The target is a Uma2 family endonuclease from Armatimonas.

Target sequence: MSANPTPFRWSVEAYERVVALGGFAPEQRIELIDGELVEIMPQKPRHSSTIELVEEACRAIAPEGYRVRVQLPLKFTTSVPEPDVAVVQGQLRSFVNSHPATAVLVVEVSDTTLEYDQVVKAPIYAAAGIEDYWIININERTVEVRRQPGPSGYRSLQTYTETDTVAPLFTTVPISVAELLP

Starting minibinder sequence: RLEEAKEELLEKLDEAEEEGRSSEDAQEEVIEFLEELKKDPDFTKEDISEVFSAAFEFLNNHFRR

In silico complex, binder last:
């Protein structure tokens, strides 16, 4: 008889109740990833600055009716990640009672977390149907673009360098990769 | 007192594990305990997060099998 390990998992509902009760210290930044609580590490200047570059680029090209969100939650069935940048459709007040359940673009800025963003986050976003997922690799100075989500990951991966441009799927306006890098 | 609250919650969780109760039951036990602490003026917000942290560590160590 094989062992039947059951990892402890928090439901999204329970997680949100813990948040509301003050179960996490104010300085903690927590994500719920497939039921597991994960602490987000404090940011370093290169990471923070790159987030601002991505935010500015996204705001410059986002049409009316799109919201650029920075380190704010998305609410999936079994996960509540806090991507560095997400672009969602909606009005300013669309999410006062519940976090967005999807996004038209998710961007993670990777300094020391590359493998986590590639191996753990990518399948989570793909299973949630996020059509366009970018990882900004600060150290290699590249943008990894994952598309065509499926149950276990993305079917498409293209990597862009500083001399390239790339357009997010939600718009036809390309972004210079150099503008997304510190 | 904070240490007594931590110990009381951990005893409840240990009993839940011994009885074979589900992770959903254990989650609810933690949440109900924190709700009661929040009503008690002797406990600060920091105390609530410390009690949760203790429960979280216990559940991870015991339910990882």
């Amino acid at each position: 008889m094989s062992a039947n390990p059951t990892p402890f998992r928090w439901s999204v509902e329970a997680y949100e109740r813990v948040v509301a009760l003050g179960g996490f210290a104010p300085e903690q930044r927590i994500e719920l990833i497939d039921g597991e609580l994960v602490e987000i590490m404090p940011q370093k200047p290169r990471h923070s600055s790159t987030i601002e570059l991505v935010e500015e680029a996204c705001r410059a090209i986002a049409p009316e009716g799109y919201r650029v969100r920075v380190q704010l939650p998305l609410k999936f069935t079994t996960s509540v990640p806090e991507p560095d940048v997400a672009v969602v459709q909606g009005q300013l007040r669309s999410f006062v009672n519940s976090h967005p359940a999807t996004a038209v673009l998710v961007v993670e800025v990777s300094d020391t977390t590359l493998e986590y963003d590639q191996v753990v986050k990518a399948p989570i976003y793909a299973a949630a149907g996020i059509e366009d997922y970018w990882i900004i690799n600060i150290n290699e100075r590249t943008v990894e673009v994952r598309r065509q989500p499926g149950p276990s990951g993305y079917r498409s991966l293209q990597t862009y360098t500083e001399t390239d441009t790339v357009a997010p799927l939600f718009t036809t306006v390309p972004i210079s990769v150099a503008e997304l890098l510190p | 007192r904070l240490e007594e609250a931590k110990e009381e919650l951990l005893e409840k969780l240990d009993e839940a594990e011994e009885e074979g109760r589900s992770s959903e039951d254990a989650q609810e036990e933690v949440i109900e305990f924190l709700e009661e602490l929040k009503k008690d003026p002797d406990f600060t917000k920091e105390d609530i997060s410390e009690v949760f942290s203790a429960a979280f560590e216990f559940l991870n160590n015991h339910f990882r099998r």

Every structure and binding effect described here comes from computation, not from measurement.

## Glu35Tyr and Ile48Tyr

Is predicted binding diminished in the Glu35Tyr, Ile48Tyr mutant? Yes, greatly, so the starting design remains the incumbent. On the binder's second helix, Glu35 forms a salt bridge with target Arg17 and rests against target Leu21; tyrosine keeps only the Leu21 contact. Binder position 48 skims target Leu21, Gly22 and Gly23 before and after. The bulky rings may be hard to accommodate, though neither can be blamed alone.

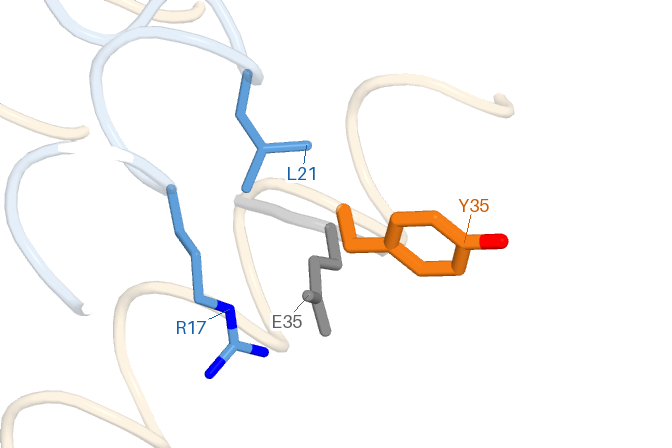
Glu35Tyr beside Arg17 and Leu21, with the old side chain gray, the new one orange and target residues blue. Throughout, dashed lines are the polar contacts of just the one model drawn; the discussion ignores those that don't recur across predictions.

## Lys45Gln and Phe52Lys

Would Lys45Gln with Phe52Lys be a step backward for this binder? Yes, modelled binding worsens sharply, and the mutant has no reliable placement on the target. Lys45 only grazes target Gly22, whereas Phe52, on the third helix, nestles among target Trp10, Val18, Gly23, Phe24 and Leu37. Putting a charge into that hydrophobic patch is the likelier cause.

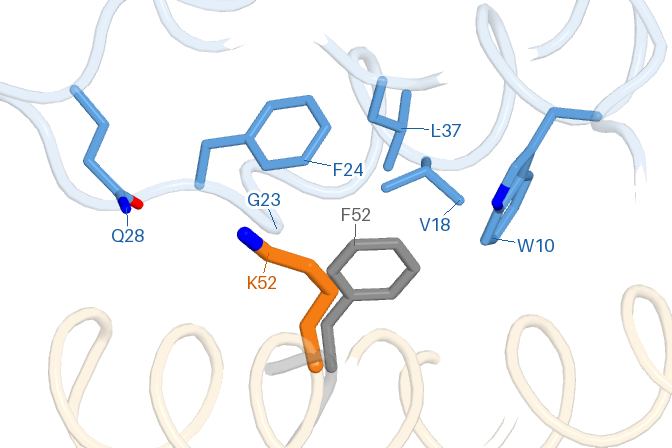
Phe52Lys amid target Trp10, Val18, Gly23, Phe24, Gln28 and Leu37.

## Ser23Asp and Ser49His

In what direction, if any, would Ser23Asp and Ser49His move binding? It is predicted to stay put. Asp23 keeps serine's contact with target Phe8 and hydrogen-bonds to the target's Arg9 backbone, but binder Gln27 loses its own bond there. His49 trades contact with target Phe24 for Ala25 and a hydrogen bond to the Gly23 backbone. Gains and losses seem to cancel, and neither replacement is kept.

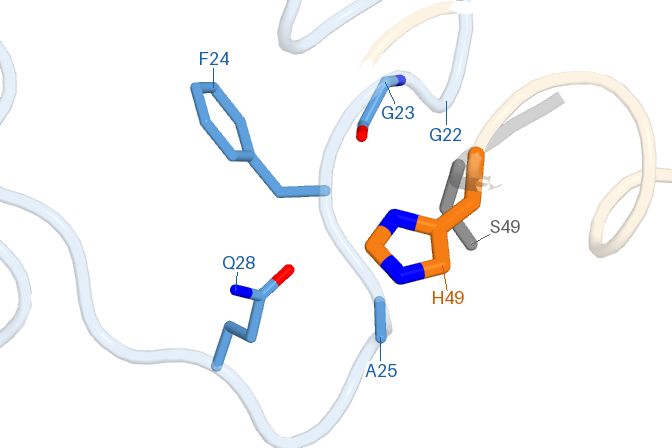
Ser49His by the target loop, showing Gly22 through Ala25 and Gln28.

## Ile31Val and Arg65Gln

Is computed binding diminished in the Ile31Val, Arg65Gln mutant? No, it is enhanced, and this mutant becomes the incumbent. Valine keeps isoleucine's contact with target Arg17 but gives up Ala14, while binder Leu34 now reaches target Leu21. At the binder's tail, Arg65 brushes target Thr6, and glutamine finds no lasting partner. The smaller valine may let the helix settle closer, but the credit belongs to the pair.

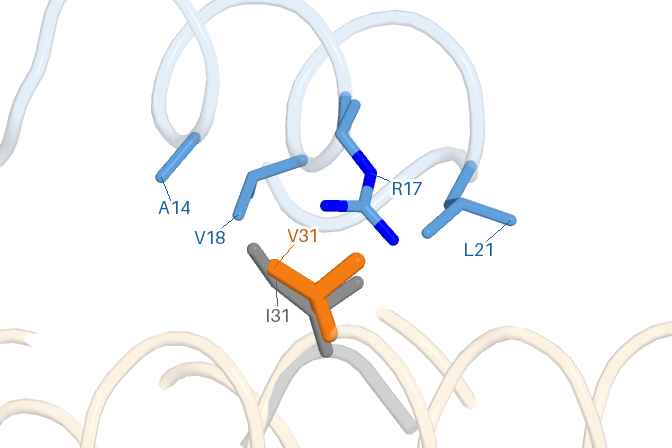
Ile31Val facing target Ala14, Arg17, Val18 and Leu21.

## Ser49Val and Phe56His

Would Ser49Val with Phe56His be a step backward? No, it is a predicted step forward, and both replacements join the incumbent. Val49 extends serine's contact with target Phe24 to Ala25. His56 still touches target Leu37, as phenylalanine does, and also lies against and hydrogen-bonds to Trp10. Target Phe8 gains binder Gln65 as a neighbor and loses Ala26. A compact nonpolar group at 49 and a polar ring at 56 could each contribute.

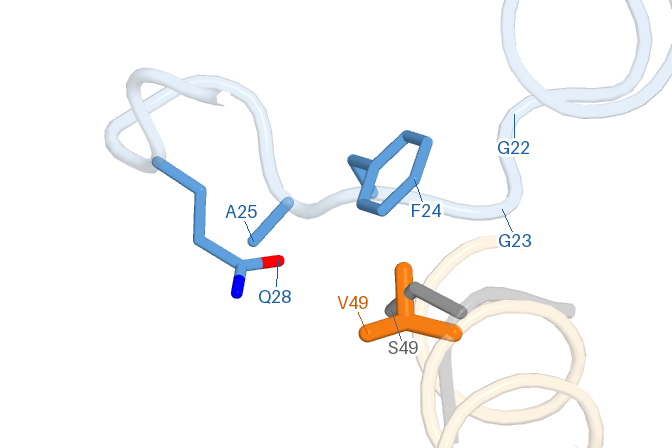
Ser49Val next to target Gly22, Gly23, Phe24, Ala25 and Gln28.

## Glu35Asp and Lys45Leu

Which way, if any, would Glu35Asp and Lys45Leu move modelled binding? Neither way, so the incumbent stands. The shorter Asp35 loses the salt bridge to target Arg17 but still touches Leu21. Leu45 grazes target Gly22 as lysine does, and binder Asn60 adds a backbone hydrogen bond with target Asn4. The bridge appears dispensable, suggesting that its loss alone does not explain the double tyrosine mutant.

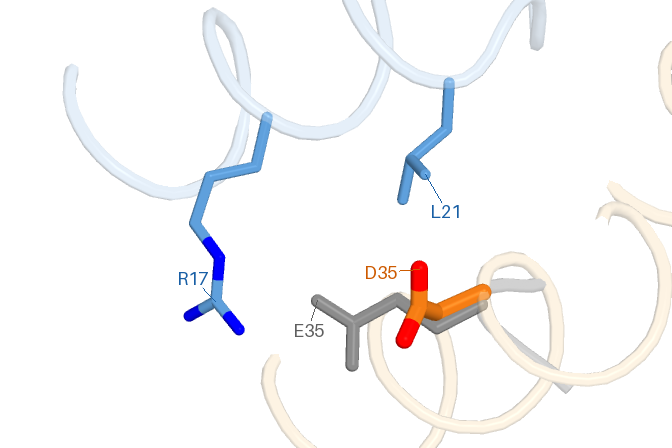
Glu35Asp with target Arg17 and Leu21.

## Glu28Gln and Glu57Ala

Is binding expected to diminish in the Glu28Gln, Glu57Ala mutant? No, it is essentially unchanged, as is the incumbent. Neutral Gln28 gives up the binder's other salt bridge to target Arg17, and position 57 has no consistent target contact with either residue. Charge pairs exposed to water often add little, and binder Glu35 remains available to Arg17.

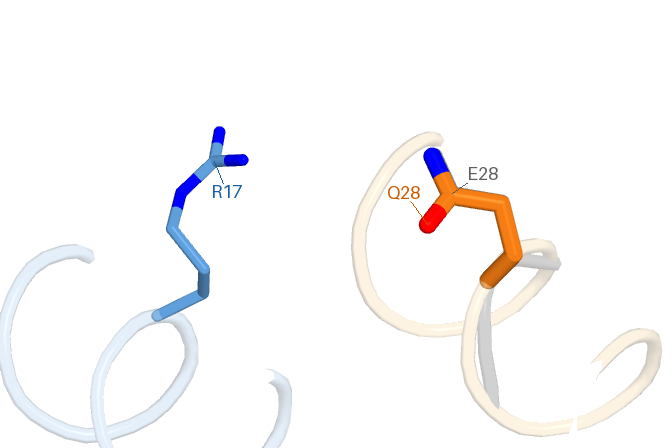
Glu28Gln near target Arg17.

## Glu28Lys and Val30Arg

Would Glu28Lys with Val30Arg set the binder back? Yes, predicted binding falls steeply, and no dependable bound arrangement emerges. Lysine puts a positive charge where glutamate pairs with target Arg17. Arginine puts a long, charged side chain where little Val30 sits against target Trp10. Repulsion, crowding or both could be responsible.

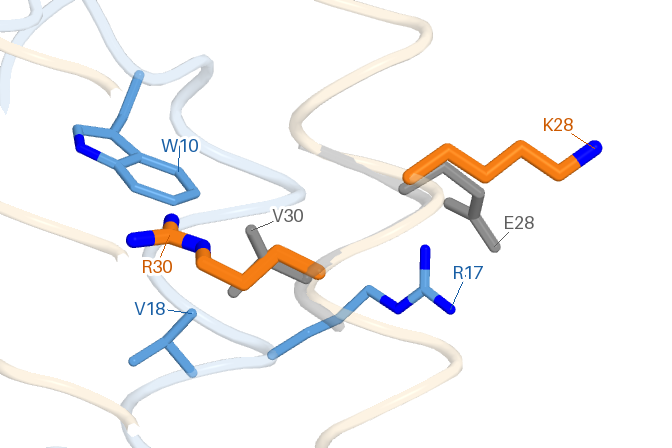
Val30Arg and Glu28Lys laid onto the incumbent's pose, with target Trp10, Arg17 and Val18.

## Val31Met and Lys38Phe

In what direction, if any, would Val31Met and Lys38Phe move computed binding? Downward, so neither is kept. Met31 reaches beyond target Arg17 to Trp10, Ala14 and Val18, yet binder Leu34 loses target Leu21. Phe38 still touches Leu21 but cannot make lysine's hydrogen bond to the target's Ala20 backbone. That missing bond, or methionine wedging the helices apart, may outweigh the added contacts.

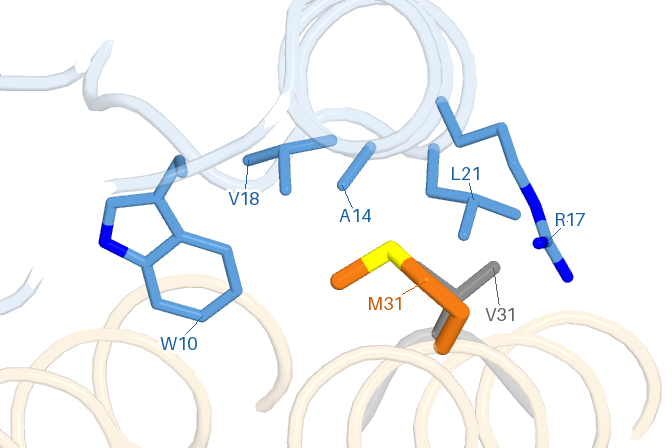
Val31Met among target Trp10, Ala14, Arg17, Val18 and Leu21.

## Glu28Lys and His56Lys

Is predicted binding diminished in the Glu28Lys, His56Lys mutant? No, it holds about level, and the incumbent stays. Lys28 forgoes the bridge to target Arg17. Lys56 keeps target Leu37 but loses both contact and hydrogen bond with Trp10, while binder Val31 picks up target Ala14. The histidine's bond therefore seems optional. With Glu28Lys tolerated here, Val30Arg becomes the main suspect in the earlier mutant that shares it.

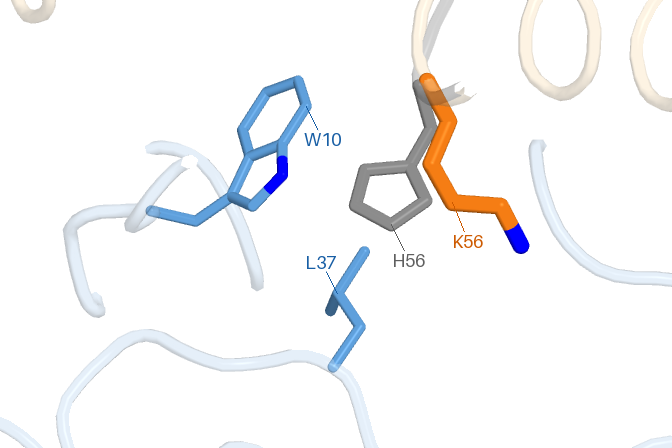
His56Lys beside target Trp10 and Leu37.

## Gln27Ala and Leu59Tyr

Would Gln27Ala with Leu59Tyr be a step backward? Yes, a large one in the model. Binder Gln27 touches target Phe8, Trp10 and Ala14, and hydrogen-bonds to the Arg9 and Ser11 backbone and the Ser11 side chain. Alanine retains only the Phe8 and Trp10 contacts, although binder Ser23 takes over bonding to Arg9.

Tyr59 meets the same aromatic pair as leucine, but binder His56 and Asn60 lose their hydrogen bonds to Trp10 and the Phe8 backbone, and Leu34 leaves target Leu21. Losing glutamine's network is a plausible cause, perhaps compounded by tyrosine's bulk.

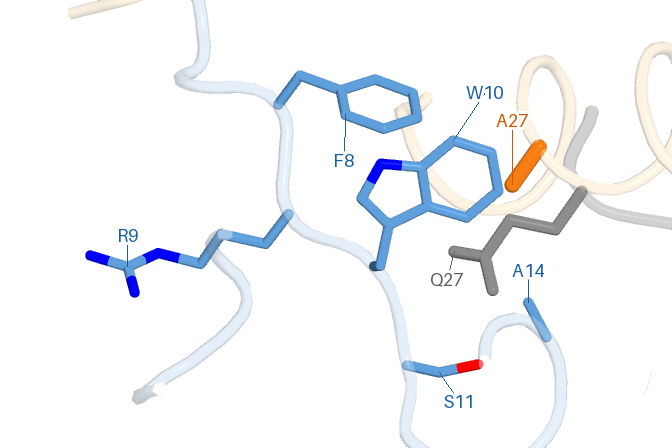
Gln27Ala against target Phe8, Arg9, Trp10, Ser11 and Ala14.

## Val49Met and Leu59Met

Where, if anywhere, would Val49Met and Leu59Met take predicted binding? Downward, leaving the incumbent in place. Met49 adds target Gly23 to Phe24 and Ala25, while Met59 keeps Phe8 but loses Trp10. The binder's Leu34 contact and Asn60 hydrogen bond disappear too, Val31 gains target Ala14, and Gln65 swaps target Phe8 for a backbone bond with Thr6. Flexible methionines may fit less snugly than the branched residues they replace.

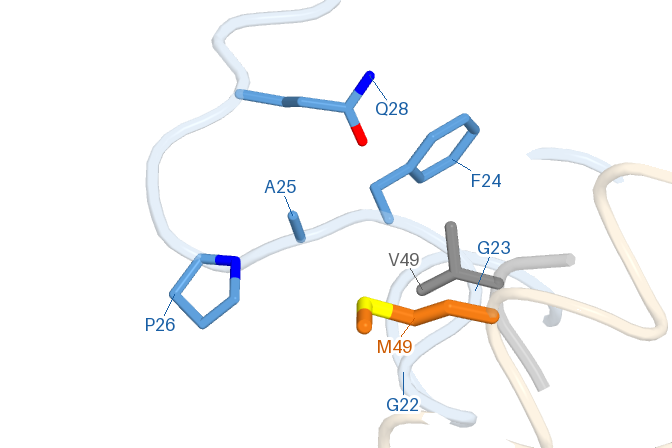
Val49Met along the target stretch from Gly22 to Pro26, with Gln28.

## Val30Phe and Ile48Val

Is modelled binding diminished in the Val30Phe, Ile48Val mutant? Yes, severely. Phe30 still meets target Trp10, but binder Leu59 no longer does, and binder Glu35 slips off target Leu21. Val48, like isoleucine, only skims the target. As with arginine, a large residue at 30 may crowd Trp10, though trimming position 48 could also loosen the binder's own core.

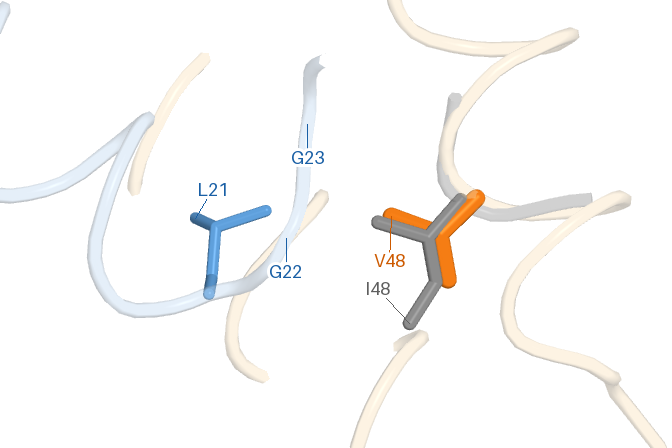
Ile48Val near target Leu21, Gly22 and Gly23.

## Lys45Arg and Asn60Gln

Would Lys45Arg with Asn60Gln be a step backward? No, the prediction is more like standing still, and neither is adopted. Arg45 goes from lysine's light touch to contact with target Gly22 and Pro26, plus hydrogen bonds to the Gly22 and Phe24 backbone. Gln60 preserves the bond to the target's Phe8 backbone. Binder Leu34 and Gln65 lose target Leu21 and Phe8 respectively, perhaps offsetting the gains.

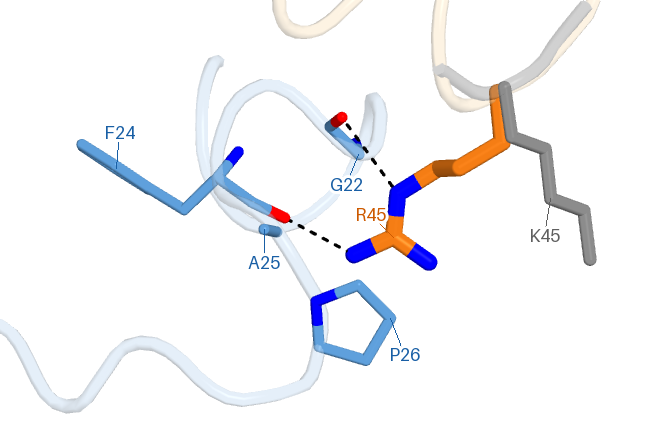
Lys45Arg with target Gly22, Phe24, Ala25 and Pro26.

## Lys38Arg and Asn60Val

In what direction, if any, would Lys38Arg and Asn60Val move computed binding? It stays about where it is, and the incumbent holds. Arg38 reproduces lysine's bond to the target's Ala20 backbone and its Leu21 contact. Val60 gives up the bond to target Phe8, and binder Leu34 and Gln65 again lose their contacts, while binder Arg64 reaches target Pro5. Asn60's bond appears expendable.

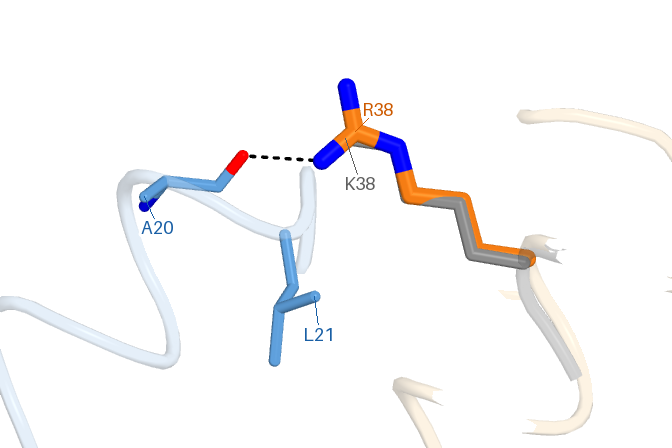
Lys38Arg beside target Ala20 and Leu21.

## What this target wants

Which design comes out best? The one carrying Ile31Val, Ser49Val, Phe56His and Arg65Gln, which has a confidently modelled interface and is predicted to bind far better than the start.

Final sequence: RLEEAKEELLEKLDEAEEEGRSSEDAQEEVVEFLEELKKDPDFTKEDIVEVFSAAHEFLNNHFRQ

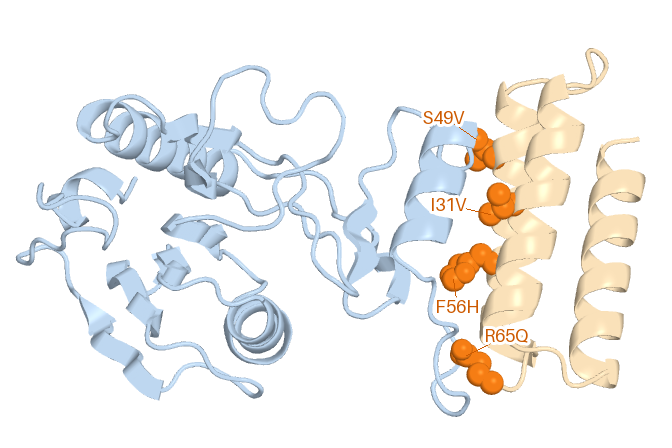
The final complex, with the target pale blue, the binder pale orange and side chains that differ from the start as orange spheres.

What do the predictions favor? Since replacements come in pairs, each preference is an inference, but the main theme is close-fitting nonpolar coverage of target Phe8, Trp10 and their neighbors. The binder's aromatic Phe52 fills the hydrophobic patch, small Val30 and branched Leu59 flank Trp10, and Gln27 supplies hydrogen bonds along Arg9 to Ser11. Compact valines suit binder positions 31 and 49, and a hydrogen-bond donor, lysine or arginine, suits 38. Histidine at 56 belongs to the best design, though lysine does about as well.

What do they disfavor? Charge at binder position 52, bulk at 30, tyrosines at 35 and 48 together, and the loss of Gln27 alongside a larger residue at 59 all accompany steep predicted losses, and the methionine mutants also fall behind. Binder positions 28, 45, 57 and 60 are forgiving, and either salt bridge to target Arg17 can go. Extra contacts alone do not raise predicted binding; a good fit around the aromatic patch appears to matter more.